Engineer: The target is a PadR family transcriptional regulator from Corynebacterium: MGKRPPFDDGSVPDVALAILLSLGEPRHGYSIMQYLQENTEGALTLGPASAYTTLKKLNEAGFIEEVESDSRRRLYRITESGAVVAERNVTKRRQFIAWAEQLLQEVQQ

The starting nanobody, numbered sequentially, is: QVQLQESGGGLVQAGGSLRLSCAASGTILSIVITGWYRQAPGKERELVAGIASDGDTVYADSVKGRFTISRDNAKNTVYLQMNSLKPEDTAVYYCAVEVKRPTPFGRIPTYWGQGTQVTVSS

Structure prediction before any mutation:
Amino acid sequence: MGKRPPFDDGSVPDVALAILLSLGEPRHGYSIMQYLQENTEGALTLGPASAYTTLKKLNEAGFIEEVESDSRRRLYRITESGAVVAERNVTKRRQFIAWAEQLLQEVQQ
Amino acid sequence: QVQLQESGGGLVQAGGSLRLSCAASGTILSIVITGWYRQAPGKERELVAGIASDGDTVYADSVKGRFTISRDNAKNTVYLQMNSLKPEDTAVYYCAVEVKRPTPFGRIPTYWGQGTQVTVSS
């Protein structure tokens, strides 16, 4: 079976989006996990298997790339297309929240 | 409740091979993310290989080309084929699953097996 690129419709799941948003500067994989845990005060934690399989998919989609490193740790950075996809996915969620908040008032009468 | 049972560890000469198995109950391995981890004495536990729900795999650089993770969905079992073993592969090997959440914020619970010892002698 031929492999389609991951996320080829431009939608990314929440974990993938969180990883993209963590890459405002280049980071190693474990640094991504630590950053997300600290930045969300523990609300978001990723195990290494989830983090690295998601990083592989983001790389295959062209949304991140590995930066050359001297040693054993790979450094990742977000690409221009990754930044565009991240912004679009945040915008879609913002639009959904605005719609949902208006309707939630009607449910809560 | 999620239960993971590792097997297949043991003592092997350098250059040899072992196949570890992780049989799962209480979850379906094709819908979770599964990893093999190892912990040598005095060291932190590290990811050796991972397999996503769609079957995509990742490997630590130290084991690439020597180890292969695979999953048998019918048996709900994940395997780690370890070839060309080196003394530095000596560790307790753990199977772990990470259960996905529907939301982006929240802890992803990790369920661990009891571990199986692999000892590679020179």

Analyst: All structures and binding effects here are computed predictions, not laboratory measurements.

Engineer: What comes of the binder swaps Asp56Asn in CDR2 and Phe105Leu, Arg107Gln and Thr110Ile in CDR3?

Analyst: Asp56 forms salt bridges with target Lys3, Lys56 and Lys57 but lies near the like-charged Glu60. Phe105 rests against target Ala43 and Leu44, Arg107 grazes Thr45, and Thr110 has no lasting contact. Together the swaps are a predicted gain and set the new baseline. Asn56 hydrogen-bonds to target Lys56 and the Thr53 backbone, Gln107 pairs backbones with target Ala43, and Leu105 and Ile110 touch only lightly. Relief of charge repulsion may help, but no swap is isolated.

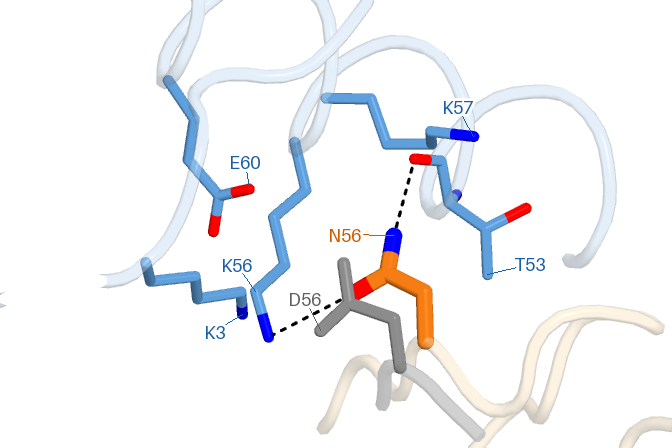
Asp56Asn, with the old side chain gray, the new one orange, and target Lys3, Thr53, Lys56, Lys57 and Glu60 blue. Dashes in these pictures mark polar contacts in a single prediction; the description keeps to bonds found in a majority of the models.

Engineer: What about Gly35Leu, Gly50Arg, Thr57Ile and Gly106Glu?

Analyst: Gly35 in CDR1 brushes target Ala49, Gly50 in CDR2 brushes Thr53, and Gly106 skims Ala43 and Leu44. Thr57's backbone hydrogen-bonds to target Lys56. The variant is predicted to be severely damaging, and no reliable binding pose emerges. The glycine sites may lack room for side chains.

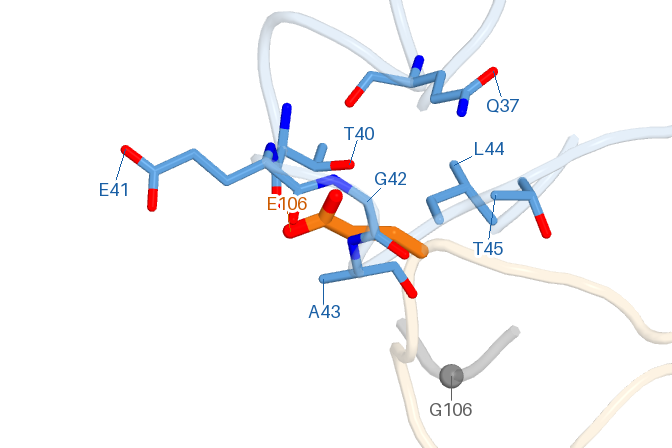
Gly106Glu, overlaid on the baseline pose near target Gly42, Ala43, Leu44 and Thr45.

Engineer: And Gly50His, Asn56Ile, Leu105Lys and Ile108Leu?

Analyst: Gly50 lies beside target Thr53, and Asn56 bonds to Thr53 and Lys56. Leu105 grazes target Ala43 and Leu44, while Ile108 grazes Val15, Thr45 and Leu46. The predicted loss is large, with no dependable placement. Crowding and lost hydrogen bonds are both plausible causes.

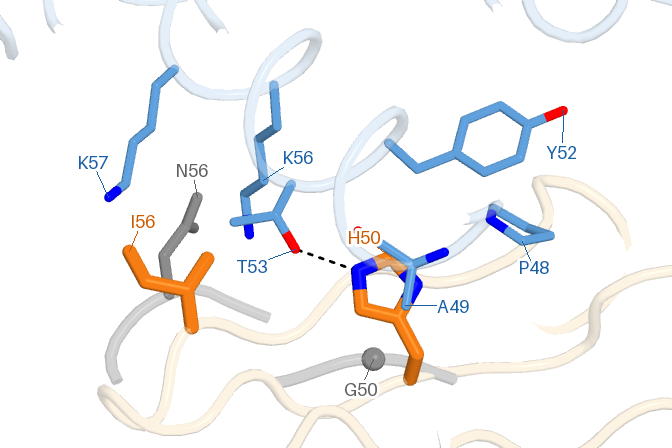
Asn56Ile and Gly50His, with target Ala49, Tyr52, Thr53 and Lys56.

Engineer: How does Ile108Asn fare?

Analyst: Ile108, in CDR3, lightly touches target Val15, Thr45 and Leu46. The swap is predicted to weaken binding. Asparagine keeps only a faint contact with Thr45, suggesting that this largely nonpolar patch prefers a hydrophobic partner.

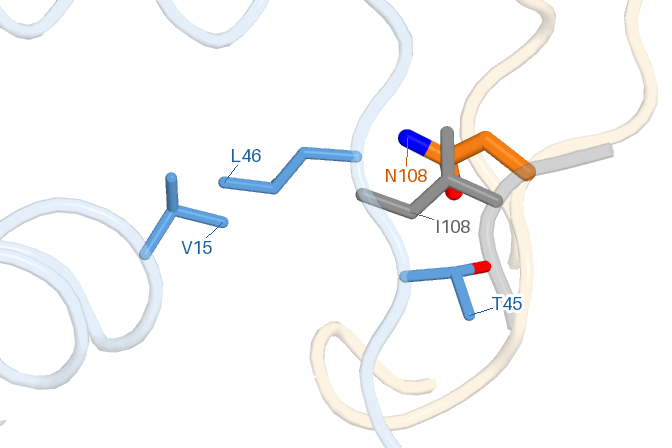
Ile108Asn, with target Val15, Thr45 and Leu46.

Engineer: What of Ile33Ala, Val99Arg, Lys100Leu and Leu105Phe?

Analyst: Ile33 in CDR1 sits against target Ala49 and Ser50, and Leu105 skims Ala43 and Leu44. Val99 and Lys100 in CDR3 make no persistent contact. The set is predicted to be neutral, so the baseline stays. Ala33 keeps both partners, Phe105 leans on target Ala43, and positions 99 and 100 remain unengaged. Binder Tyr37 and Glu98 each lose a hydrogen bond to the target's backbone, and Glu98 shifts its packing from Ser50 to Ala49. Gains and losses may cancel.

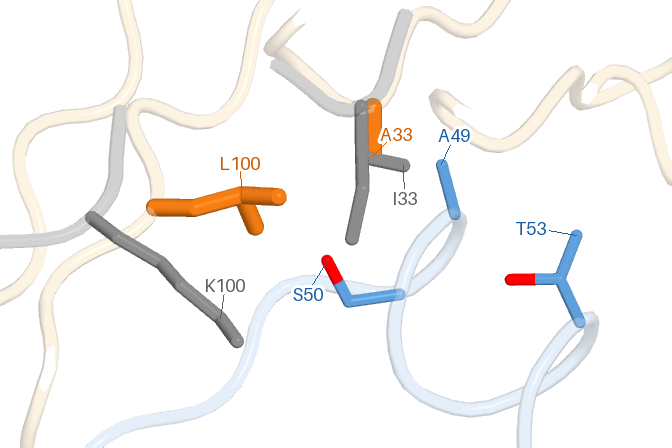
Ile33Ala and Lys100Leu, with target Ala49, Ser50 and Thr53.

Engineer: What does Leu105Lys do alone?

Analyst: Leu105 sits at the edge of target Ala43 and Leu44. Lysine is predicted to be deleterious. It only grazes Ala43, and its charge probably suits these nonpolar residues poorly.

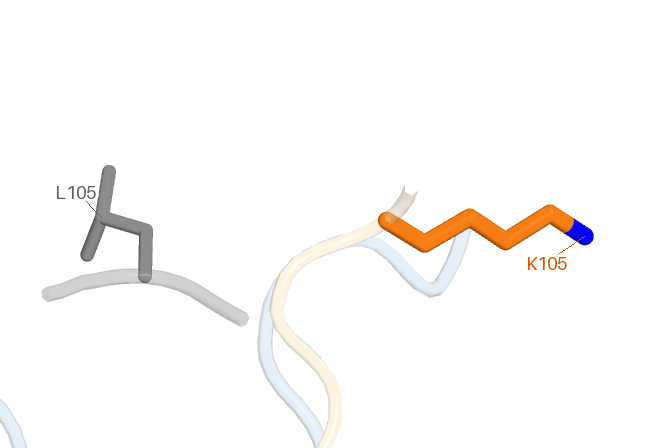
Leu105Lys, with the baseline binder overlaid on the variant's pose and no target residue close enough to draw.

Engineer: And Glu98Tyr?

Analyst: Glu98, in CDR3, hydrogen-bonds to the backbone of target Gly47, Ala49 and Ser50. The swap is predicted to destabilize the complex greatly, leaving no trustworthy pose. A target helix begins here, and the carboxylate probably caps its exposed backbone NH groups, which a bulky, neutral tyrosine would do poorly.

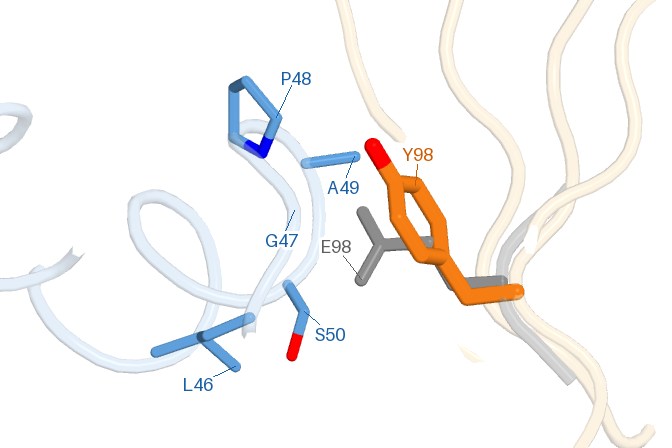
Glu98Tyr, overlaid on the baseline pose near target Leu46 through Ser50.

Engineer: What happens with Thr34Leu, Gly35Lys, Asp54Glu and Glu98Trp?

Analyst: Thr34 and Gly35 brush target Ala49, Asp54 in CDR2 forms a salt bridge with target Lys57, and Glu98 holds the start of the helix. This is a large predicted loss, without a settled pose. Losing Glu98 could suffice, though the other swaps may contribute.

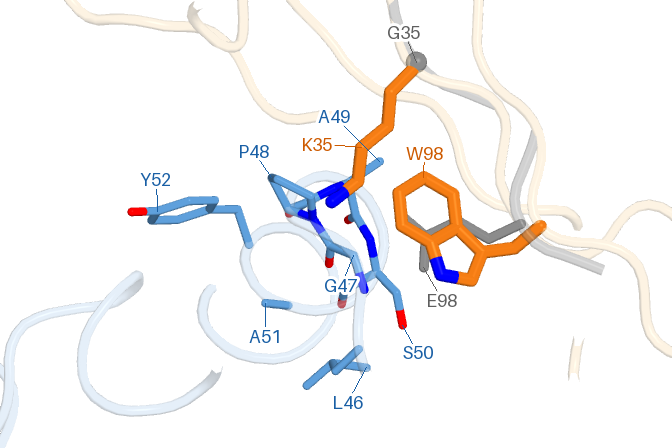
Glu98Trp and Gly35Lys, overlaid on the baseline pose near target Leu46 through Tyr52.

Engineer: How about Gly50Ser, Ala52Pro, Asp54Tyr and Leu105Ile?

Analyst: Gly50 grazes target Thr53, and Ala52 nestles against it. Asp54 pairs with target Lys57, and Leu105 skims Ala43 and Leu44. The combination is predicted to weaken binding sharply, and its placement is uncertain. Tyrosine cannot keep the salt bridge and proline may distort CDR2, but the effects cannot be separated.

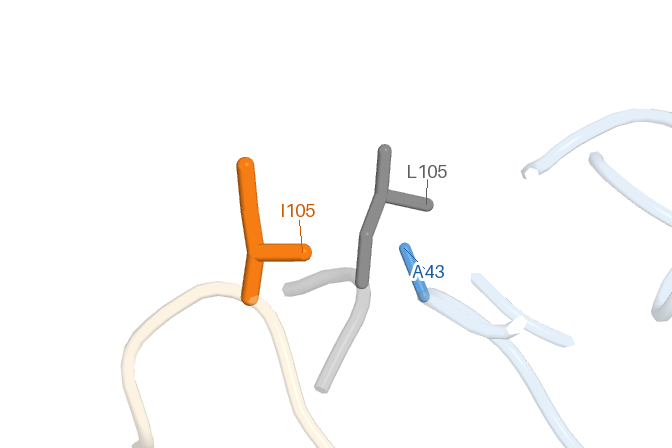
Leu105Ile, overlaid on the baseline pose near target Ala43.

Engineer: What does Pro109Lys do?

Analyst: Pro109, in CDR3, has no lasting target contact. The swap is predicted to be advantageous and joins the baseline. Lys109 has none either, but Glu98 now presses on target Ala49, Leu105 settles against target Leu44, and Gly106 pairs backbones with target Thr45. Removing proline's constraint may let the loop fit better.

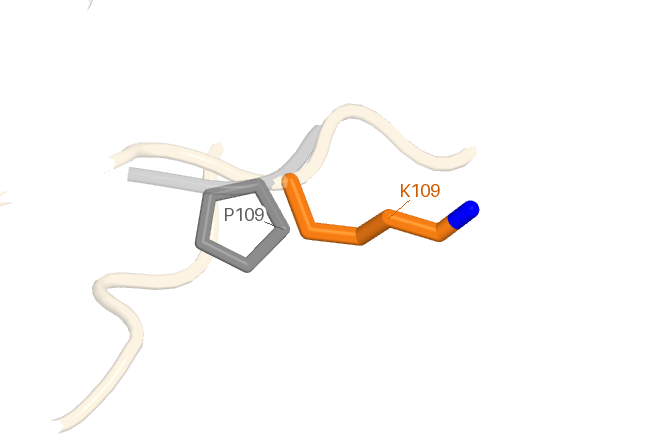
Pro109Lys, with no target residue close enough to draw.

Engineer: And Ile33Ala by itself?

Analyst: Ile33 rests on target Ala49 and Ser50. Alanine is predicted to be beneficial and is carried forward. It keeps both contacts, while binder Asn56 shifts its packing from target Lys56 to Lys57. Binder Leu47 leaves target Ala49, and Glu98 loses its hydrogen bond to target Gly47. A smaller side chain may seat the helix more comfortably, though the contacts do not clearly explain the gain.

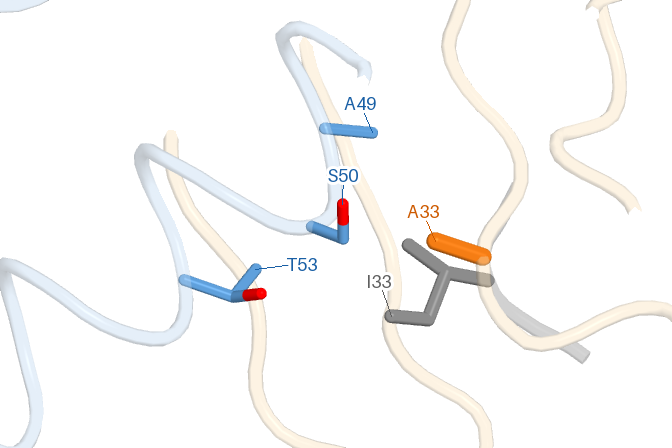
Ile33Ala, with target Ala49, Ser50 and Thr53.

Engineer: What about Glu98Thr?

Analyst: Glu98 hydrogen-bonds to the backbone of target Ala49 and Ser50, and to the Ser50 side chain. Threonine is predicted to be highly deleterious, with no credible pose. Since both small and large replacements fare badly, glutamate's charge and reach probably matter.

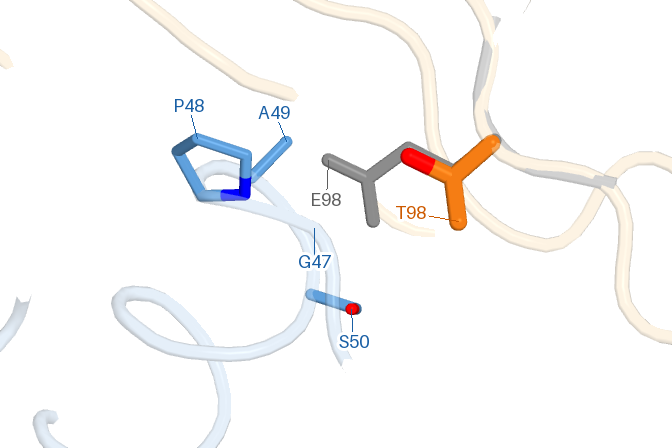
Glu98Thr, overlaid on the baseline pose near target Gly47 through Ser50.

Engineer: How does Leu105Phe fare alone?

Analyst: Leu105 now lies snugly against target Ala43 and Leu44. Phenylalanine is predicted to be tolerated without clear benefit, so leucine stays. The ring rests on Ala43, and either hydrophobic residue seems adequate.

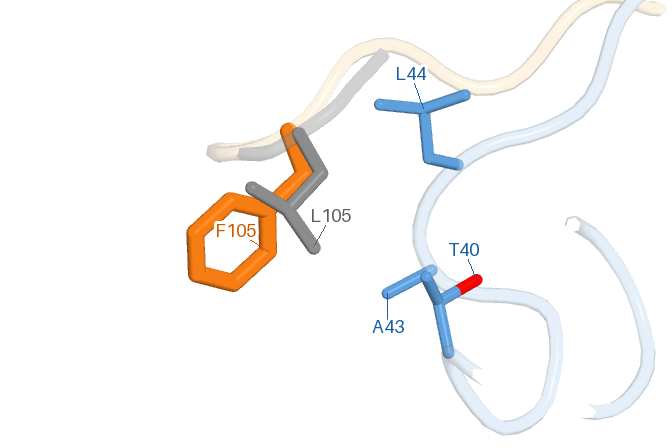
Leu105Phe, with target Thr40, Ala43 and Leu44.

Engineer: And Gly50Ser alone?

Analyst: Gly50 just reaches target Ala49 and Thr53. The swap is predicted to destabilize the complex. Serine presses against Ala49, so even a small side chain may crowd the helix.

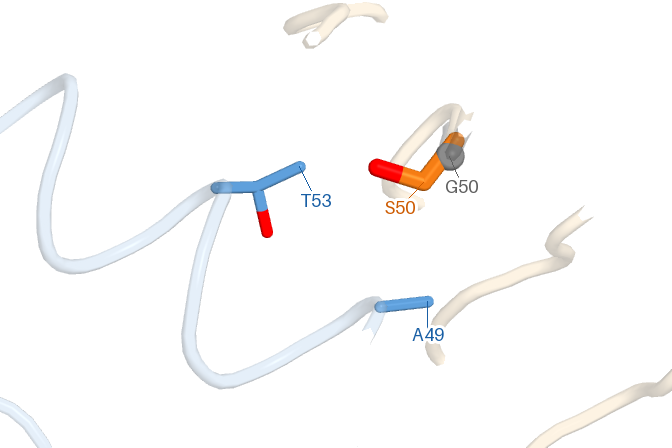
Gly50Ser, with target Ala49 and Thr53.

Engineer: What comes of Gly35Asp, Gly50Leu, Asp54Gly and Asn56Arg?

Analyst: Both glycines border target Ala49, Asp54 pairs with Lys57, and Asn56 bonds to target Thr53 and Lys56. A heavy predicted loss follows, with no reliable arrangement. Filling both glycine sites while removing the salt bridge is a likely explanation.

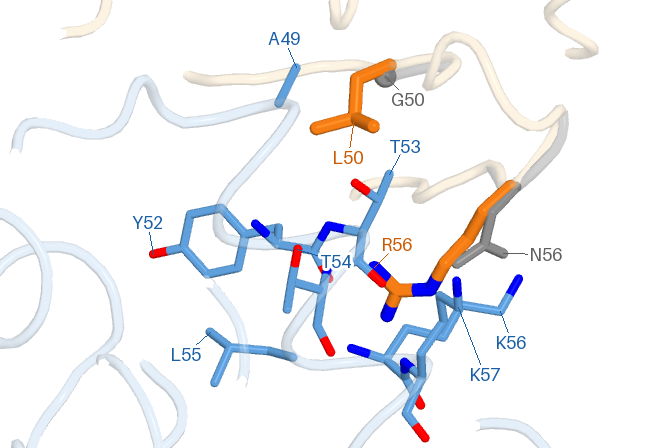
Asn56Arg and Gly50Leu, overlaid on the baseline pose near target Ala49, Thr53, Lys56 and Lys57.

Engineer: What does Asn56Tyr do?

Analyst: Asn56 hydrogen-bonds to target Lys56 and the Thr53 backbone, and leans on Lys57. The swap is predicted to be neutral and is not kept. Tyrosine spreads over target Thr53, Lys56, Lys57 and Glu60, hydrogen-bonding to Glu60. Those contacts may merely compensate for the bonds lost.

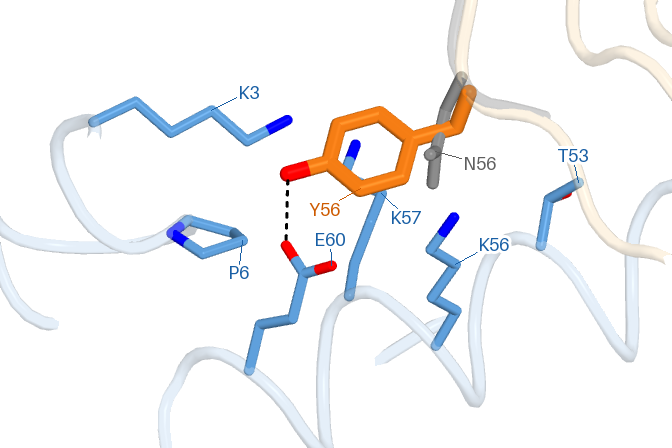
Asn56Tyr, with target Thr53, Lys56, Lys57 and Glu60.

Engineer: And Gly35Tyr?

Analyst: Gly35 lightly touches target Ala49. Tyrosine is predicted to be very damaging, and no convincing pose remains. Its ring probably occupies space the helix needs.

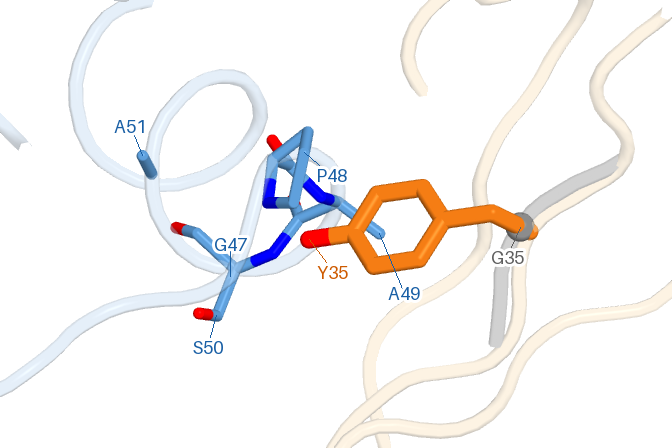
Gly35Tyr, overlaid on the baseline pose near target Gly47 through Ala51.

Engineer: Which design is best overall?

Analyst: The one carrying Ile33Ala, Asp56Asn, Phe105Leu, Arg107Gln, Pro109Lys and Thr110Ile, a large predicted gain over the start with a confidently modelled interface: QVQLQESGGGLVQAGGSLRLSCAASGTILSIVATGWYRQAPGKERELVAGIASDGNTVYADSVKGRFTISRDNAKNTVYLQMNSLKPEDTAVYYCAVEVKRPTPLGQIKIYWGQGTQVTVSS

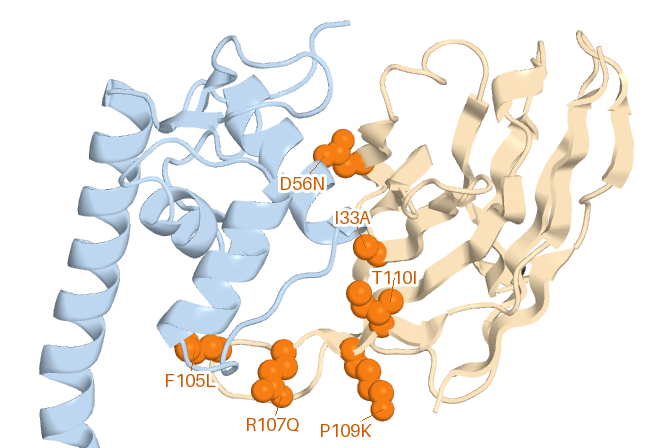
The final complex, with the target pale blue, the binder pale orange, and side chains that differ from the start as orange spheres.

Engineer: What does this target want from a binder?

Analyst: The predictions favor a close fit around the target helix from Pro48 to Lys57. Binder Glu98 caps its start, Ala33, Gly35 and Gly50 leave it room, and Tyr37, Leu47, Ala52 and Val58 supply hydrophobic packing. Binder Asp54 and Asp61 pair with target Lys57 and Arg74, while binder position 56 accepts asparagine or tyrosine.

Along the target loop from Gly42 to Leu46, they favor hydrogen bonds from CDR3, hydrophobic side chains at binder positions 105 and 108, and lysine over proline at 109. They argue against replacing Glu98, enlarging Gly35 or Gly50, or putting lysine at 105 or asparagine at 108.